# Nanobody design against an anti-sigma F protein

The target is the predicted anti-sigma F protein (E-sigma F) from Desulforapulum autotrophicum.

Target sequence: MKRVSWPAELASLPLLQEHVETLAQQSGLGPKRLIQLSIALEEVVMNIINHAYAPAETGKISIGFEDQGDQVFISISDTGVAFNPLGMAAPDVKSNLMDRPIGGLGVMMVKKFMDKVAYERCNNENTLHLTFNKTE

Starting nanobody, numbered sequentially along the chain: QVQLVETGGGLVQPGGSLRLSCTASGFTYIILLMTWYRQAPGKQRELVAVIVASDGRTNYTDSVRGRFTISRDNTKNMVYLQMNSLKPEDTAVYYCNVDDSDSWGQGTQVTVSS

Folding the sequences together gives this model.
Amino acid sequence: MKRVSWPAELASLPLLQEHVETLAQQSGLGPKRLIQLSIALEEVVMNIINHAYAPAETGKISIGFEDQGDQVFISISDTGVAFNPLGMAAPDVKSNLMDRPIGGLGVMMVKKFMDKVAYERCNNENTLHLTFNKTE
Amino acid sequence: QVQLVETGGGLVQPGGSLRLSCTASGFTYIILLMTWYRQAPGKQRELVAVIVASDGRTNYTDSVRGRFTISRDNTKNMVYLQMNSLKPEDTAVYYCNVDDSDSWGQGTQVTVSS
């Protein structure tokens, strides 16, 4: 699995997204799946930026991508504090789109869009494993 | 529960334009994605365009890119599809959907014929 790393900061997000989305497009993901991937990446990456490292700490985000034929596998890792983003509370779904809290929608979107999602903490590293079917 | 109503279809000549509209109602959850699909006779329903409700990011299937534009009005729970430079192969029933719900409207027929 090819891995690339970026500083865990907001400025890295568009570069990270472009890299992963280019690989996904080359692997045959269609336009809807690419948008779903873009949303999921943003939410996962923003959770790392906001939760994994102390404010003054420069951390890293590492992403692996693998084309598995009918699906792609993406792993997203950090070496920050242990934090399972899948356990975040769901947002208030009765709110209109403009009033909803930021962050909580990300967990819901990741779970809705990905075909499999798994979290592990091993060797002081958080890893989120995402499986994403190419057709939908 | 979820209700989708498509309008704006019709008969047009090749090279013509149409604007489709979709009203979405009956939701008890926050809408994340709005989509247009189309289905030609004897074919499977296929994606045309998608828009992210919160920030307006869009994507399109390759056959319509540069010709079709998806947009939305969150205050009215409406989604639109502006179709320009229409071709006979765009002939289909067009459907909107939200968050890939199991609910579908009746669709709106688009026919492109000389």

All structures and binding effects here are computed predictions, plausible but unmeasured.

## Candidate 1: T28I, V52T, D99N

Problem: How does one substitution in each binding loop (CDR) affect the starting design?

Solution: Predicted affinity is far lower. Originally, binder Val52 rests on target Ile39 and binder Asp99 on target Lys112, while binder Thr28 has no stable partner. The candidate cannot be placed reliably, so its contacts offer no explanation.

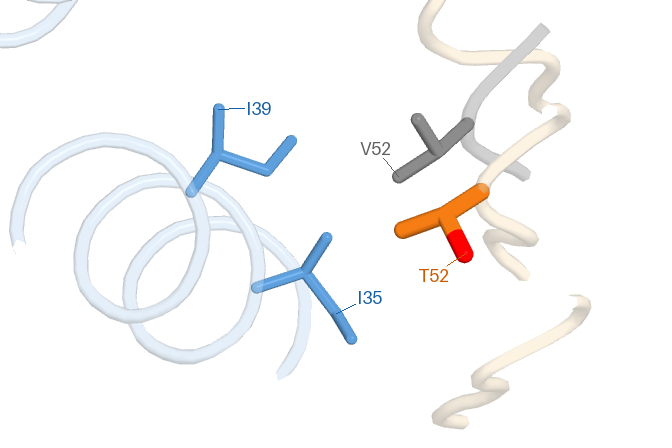
V52T near target Ile35 and Ile39, with the old side chain gray, the new one orange and target residues blue. Here and below, any dashes link polar atoms that lie close in one sampled model; the text counts only contacts that most of the models share.

## Candidate 2: V50W, V52E

Problem: What if two CDR2 valines become tryptophan and glutamate?

Solution: The pair is predicted to impair binding severely. The valines cover target Ile35 and Ile39, and no dependable complex emerges after the change. Added bulk or charge may suit this hydrophobic helix face poorly.

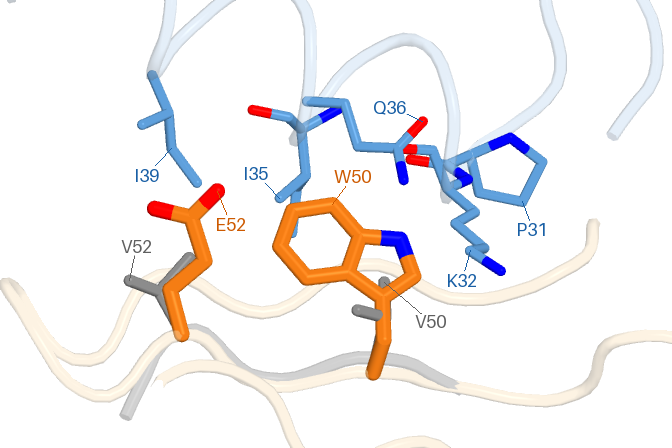
V50W and V52E overlaid near target Ile35 and Ile39.

## Candidate 3: L33W, S54W, D99R

Problem: What do two tryptophans and a CDR3 charge reversal do?

Solution: The candidate scores far below the start. Binder Leu33 originally meets target Gln36 and Phe113, while binder Ser54 has no regular contact. The new arrangement is uncertain, leaving the cause unresolved.

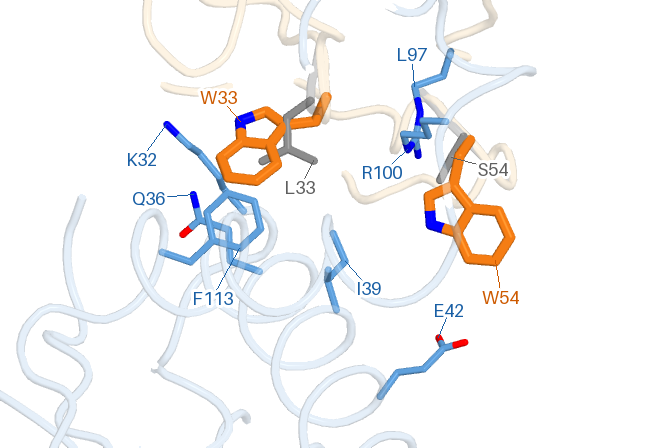
L33W and S54W overlaid near target Gln36, Arg100 and Phe113.

## Candidate 4: I30L, V52I, N59K

Problem: How do two conservative hydrophobic swaps and a CDR2 lysine fare?

Solution: They are predicted to improve binding, and this becomes the current lead. Binder Lys59 gives up asparagine's hydrogen bond to the target Pro31 backbone, but hydrogen-bonds to target Ser38 and forms a salt bridge with Glu42. Its long hydrocarbon stem suits target Ile35 and Ile39. Binder Ile52 keeps target Ile39 and adds Met109, while binder residue 30 moves from target Arg100 to the hydrophobic Val93 and Leu105.

The nanobody shifts, losing some packing elsewhere but pairing its Arg57 with target Glu43. Better charge matching and new hydrophobic contacts may both contribute.

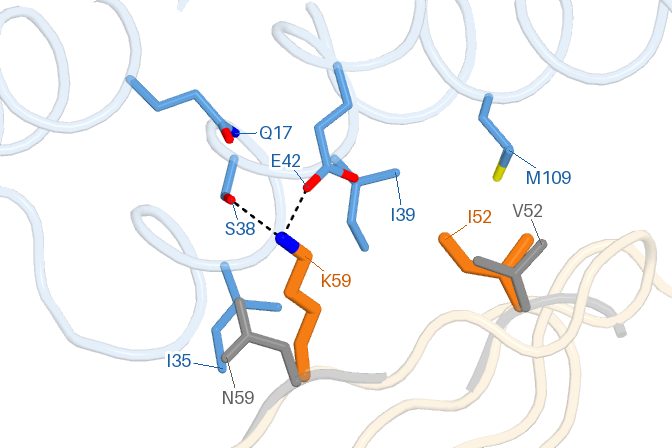
N59K and V52I overlaid near target Ser38, Ile39, Glu42 and Met109.

## Candidate 5: I52V, K59N, D99L

Problem: What follows from two CDR2 reversions and a CDR3 leucine?

Solution: The combination is predicted to be highly damaging. It removes the lysine that pairs with target Glu42 and replaces binder Asp99, which has a backbone hydrogen bond to target Lys112. The lost salt bridge may matter, but no trustworthy placement is available to check.

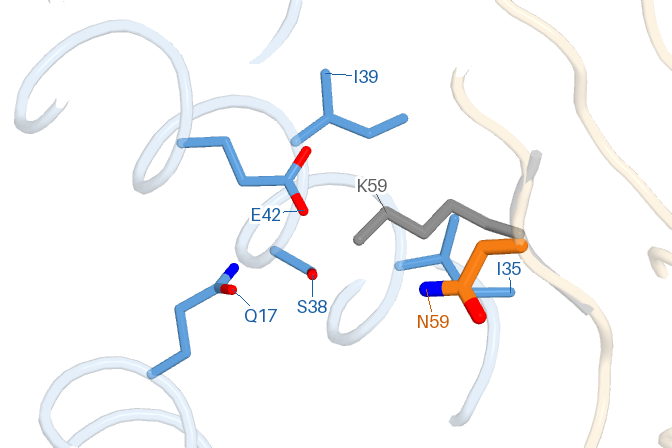
K59N overlaid near target Ser38 and Glu42.

## Candidate 6: L30M, D100S

Problem: What happens with methionine in CDR1 and serine in CDR3?

Solution: Predicted affinity is much lower. In the current lead, binder Leu30 touches target Val93 and Leu105, and binder Asp100 hydrogen-bonds to target Gln36. The new complex is too uncertain to show which change matters.

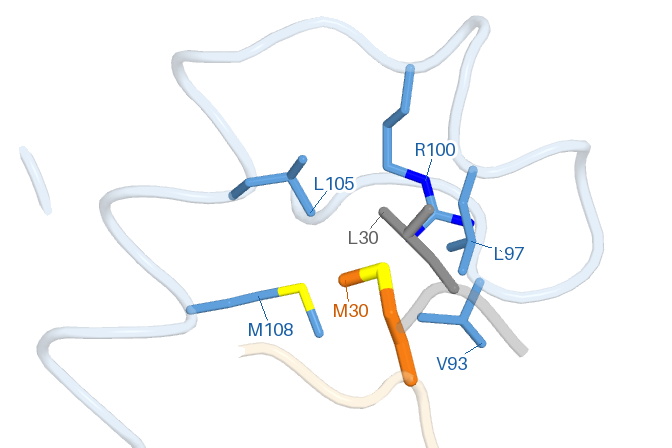
L30M near target Val93 and Leu105.

## Candidate 7: L32F, I52F, S54T

Problem: How does the nanobody respond to two phenylalanines and a threonine?

Solution: It scores far below the current lead. Binder Leu32 had rested on target Met108 and Met109, and binder Ile52 on target Ile39 and Met109. Rigid rings may crowd these sites, though the candidate has no reliable structure.

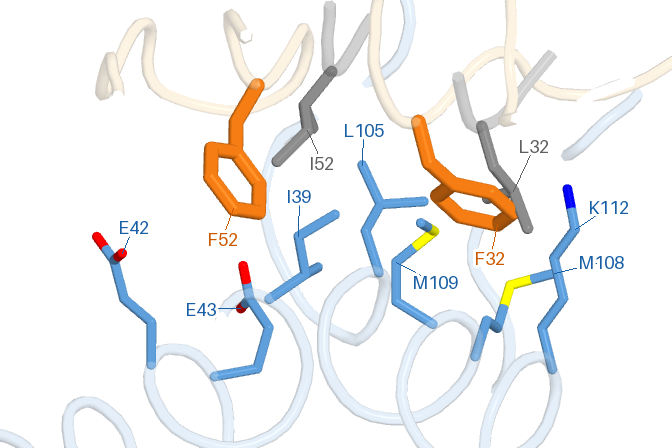
L32F and I52F near target Ile39, Met108 and Met109.

## Candidate 8: L32M, K59R

Problem: What if both substitutions preserve their side chain's chemical class?

Solution: They are predicted to be strongly deleterious. Binder Met32 keeps both target methionines and adds Lys112, and binder Arg59 reproduces lysine's interactions. Binder Asp100 now approaches target Glu136, a possible repulsion, but the contacts do not explain so large a drop.

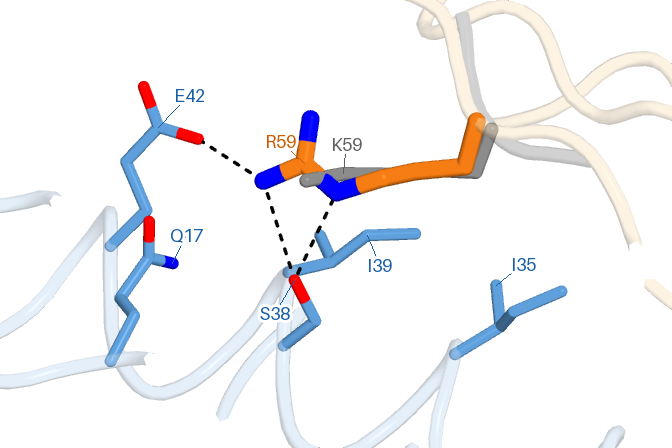
K59R near target Ile35, Ser38 and Glu42.

## Candidate 9: L33V, A53D, D99Y

Problem: What comes of valine in CDR1, aspartate in CDR2 and tyrosine in CDR3?

Solution: They are predicted to impair binding greatly. Binder Leu33 had reached target Phe113, while binder Ala53 had no lasting partner. Valine may be too short, but without a credible complex any of the three could be responsible.

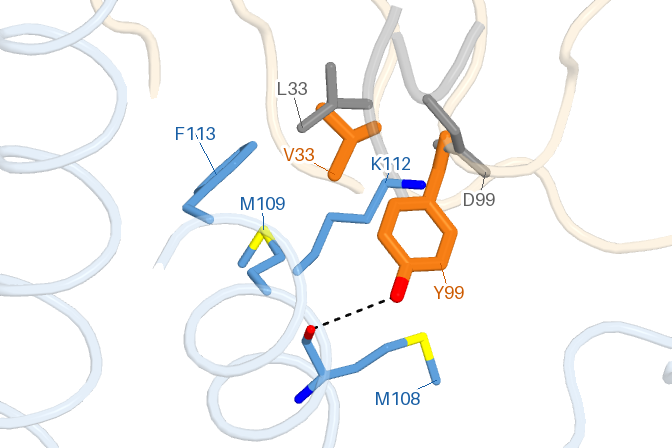
D99Y and L33V near target Lys112 and Phe113.

## Candidate 10: L33F, S54W

Problem: What do aromatic rings at these CDR1 and CDR2 positions do?

Solution: They are predicted to be beneficial, and both join the current lead. Binder Phe33 reaches target Met109 and Lys112 as well as leucine's partner, Phe113. Where serine only grazed target Leu105, binder Trp54 spreads over target Ile102, Leu105, Gly106 and Met109. Glycine lacks a side chain, plausibly leaving room for the broad ring.

The nanobody shifts, bringing its framework Leu47 against target Ile35. S54W also appears in candidate 3, so its value probably depends on the surrounding residues.

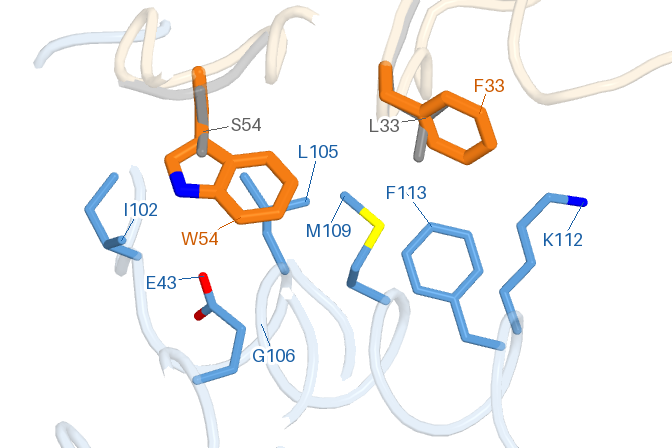
S54W and L33F near target Ile102, Gly106, Met109 and Phe113.

## Candidate 11: Y29R, I52V

Problem: What if CDR1 gains an arginine and a CDR2 side chain shortens?

Solution: The pair is predicted to be about neutral and is not kept. Binder Tyr29 only brushes target Val93, and arginine finds no stable partner. Binder Val52 retains target Met109 but loses Ile39, which binder Val50 now covers, perhaps compensating.

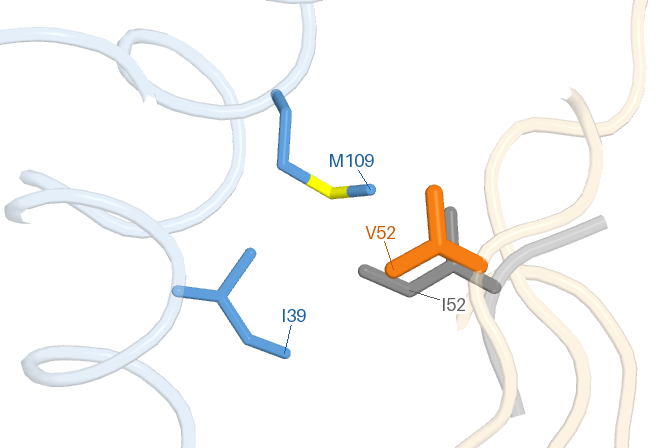
I52V near target Ile39 and Met109.

## Candidate 12: L30N, F33L, K59N

Problem: How do two reversions fare alongside a CDR1 asparagine?

Solution: Predicted affinity is far lower. Binder Asn30 leaves target Met108 for Val93 and a hydrogen bond to Arg100, while binder Leu33 keeps phenylalanine's partners. Binder Asn59 holds only target Ile35, losing Ser38, Ile39 and Glu42. That loss is a likely contributor, though it is not tested alone.

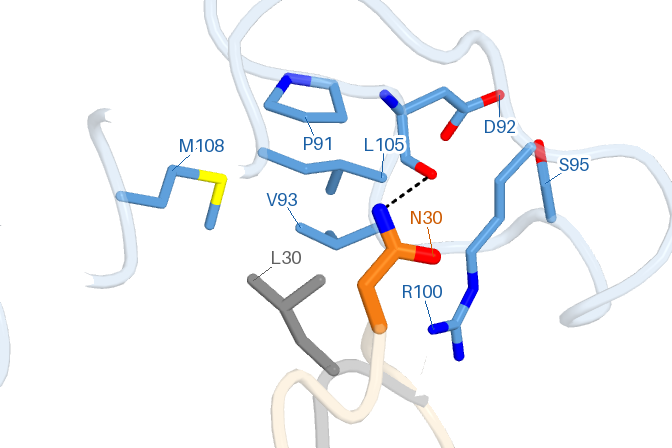
L30N near target Val93, Arg100 and Met108.

## Candidate 13: F33W, V50F, D99Y

Problem: What happens with a larger, aromatic side chain in each loop?

Solution: The candidate scores below the current lead. Binder Trp33 keeps the same partners, and binder Phe50 presses on target Ile35, Ile39 and Phe113, where valine only skimmed the isoleucines. Binder Tyr99 lies against target Lys112 without the earlier backbone hydrogen bond. Crowding or that missing bond may outweigh the extra packing.

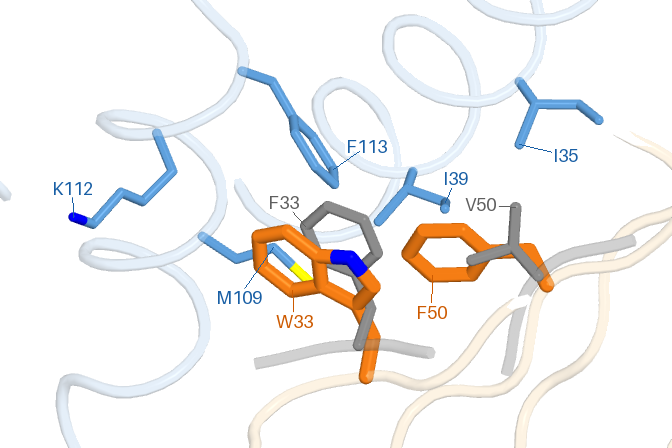
F33W and V50F near target Ile35, Ile39 and Phe113.

## Candidate 14: L32T, D100G

Problem: What is the effect of smaller residues in CDR1 and CDR3?

Solution: They are predicted to be very damaging. Binder Leu32 had covered target Met108 and Met109, and binder Asp100 had formed a salt bridge with target Lys32. Either loss could matter, but the new binding geometry is unresolved.

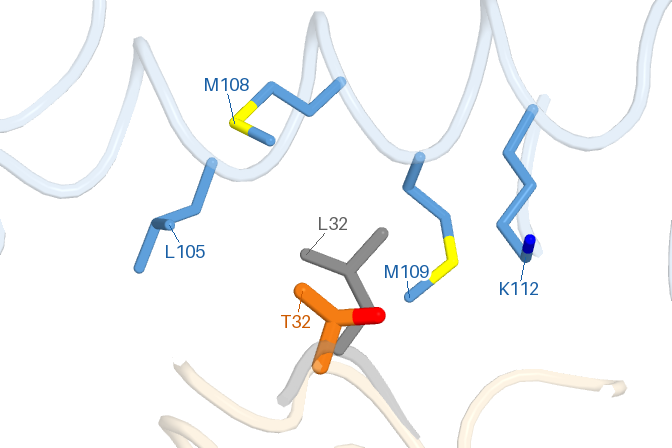
L32T overlaid near target Met108 and Met109.

## Candidate 15: F33V, W54I

Problem: What if branched aliphatic side chains replace two rings?

Solution: Predicted affinity is much lower. Binder Val33 retains only target Phe113, and binder Ile54 only target Leu105. Both lose target Met109, suggesting that this surface needs breadth and reach as well as hydrophobicity.

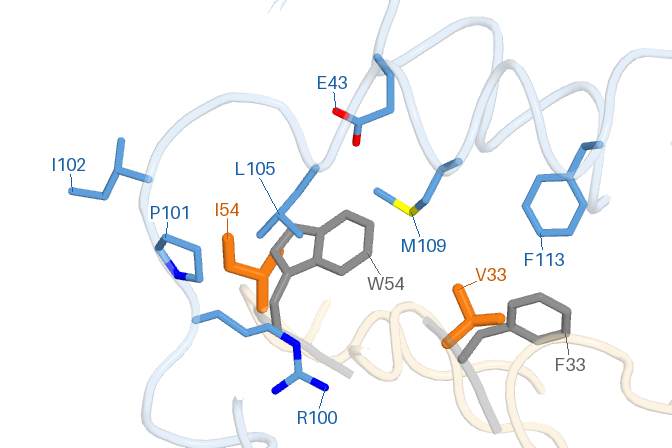
W54I and F33V near target Leu105, Met109 and Phe113.

## Candidate 16: R57I, K59Y

Problem: What follows when two positive CDR2 residues become uncharged?

Solution: The change is predicted to impair binding sharply. Binder Ile57 touches target Glu42 and binder Tyr59 hydrogen-bonds to it, but the salt bridges to target Glu42 and Glu43 disappear. Neutral contacts seem a poor replacement at this acidic patch.

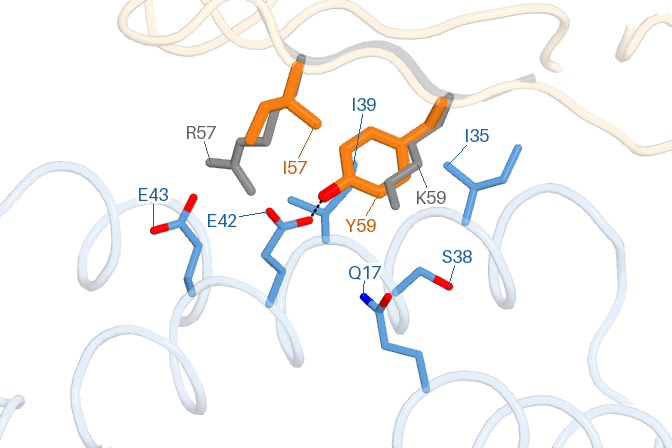
K59Y and R57I near target Ser38, Glu42 and Glu43.

## The final design and the target's preferences

Candidate 10 is the best overall, carrying I30L, L33F, V52I, S54W and N59K. Its modelled interface is confident, and its predicted affinity is far higher than the start's.

Final sequence: QVQLVETGGGLVQPGGSLRLSCTASGFTYLILFMTWYRQAPGKQRELVAVIIAWDGRTKYTDSVRGRFTISRDNTKNMVYLQMNSLKPEDTAVYYCNVDDSDSWGQGTQVTVSS

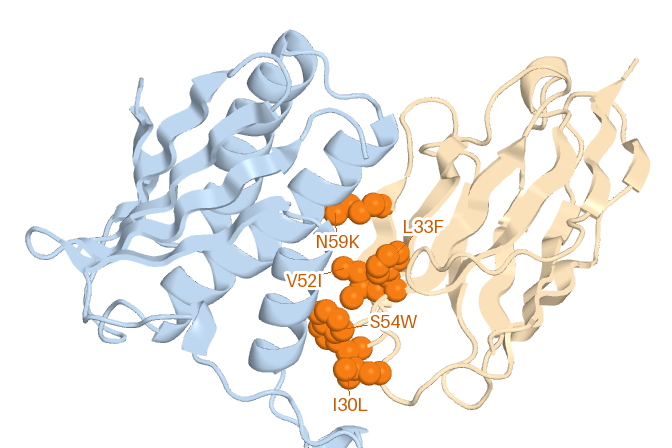
The final complex, with the target pale blue, the binder pale orange and side chains that differ from the start as orange spheres.

The predictions favor broad hydrophobic coverage around target Met109. Binder Phe33 and Trp54 supply the rings, binder Leu30 and Leu32 cover target Met108, and isoleucine or valine suits binder position 52.

They also favor positive charge facing target Glu42 and Glu43, supplied by binder Arg57 and Lys59. In the model, binder Tyr37 and Asp100 hold target Lys32, and binder Asp99 has a backbone hydrogen bond to target Lys112.

The predictions argue against shrinking both rings, neutralizing the positive pair, placing aromatics at binder positions 50 or 52, adding an acid at 52, or replacing binder Leu30, Leu32, Lys59, Asp99 or Asp100. Each warning comes from combined substitutions, so the share of any single position remains an inference.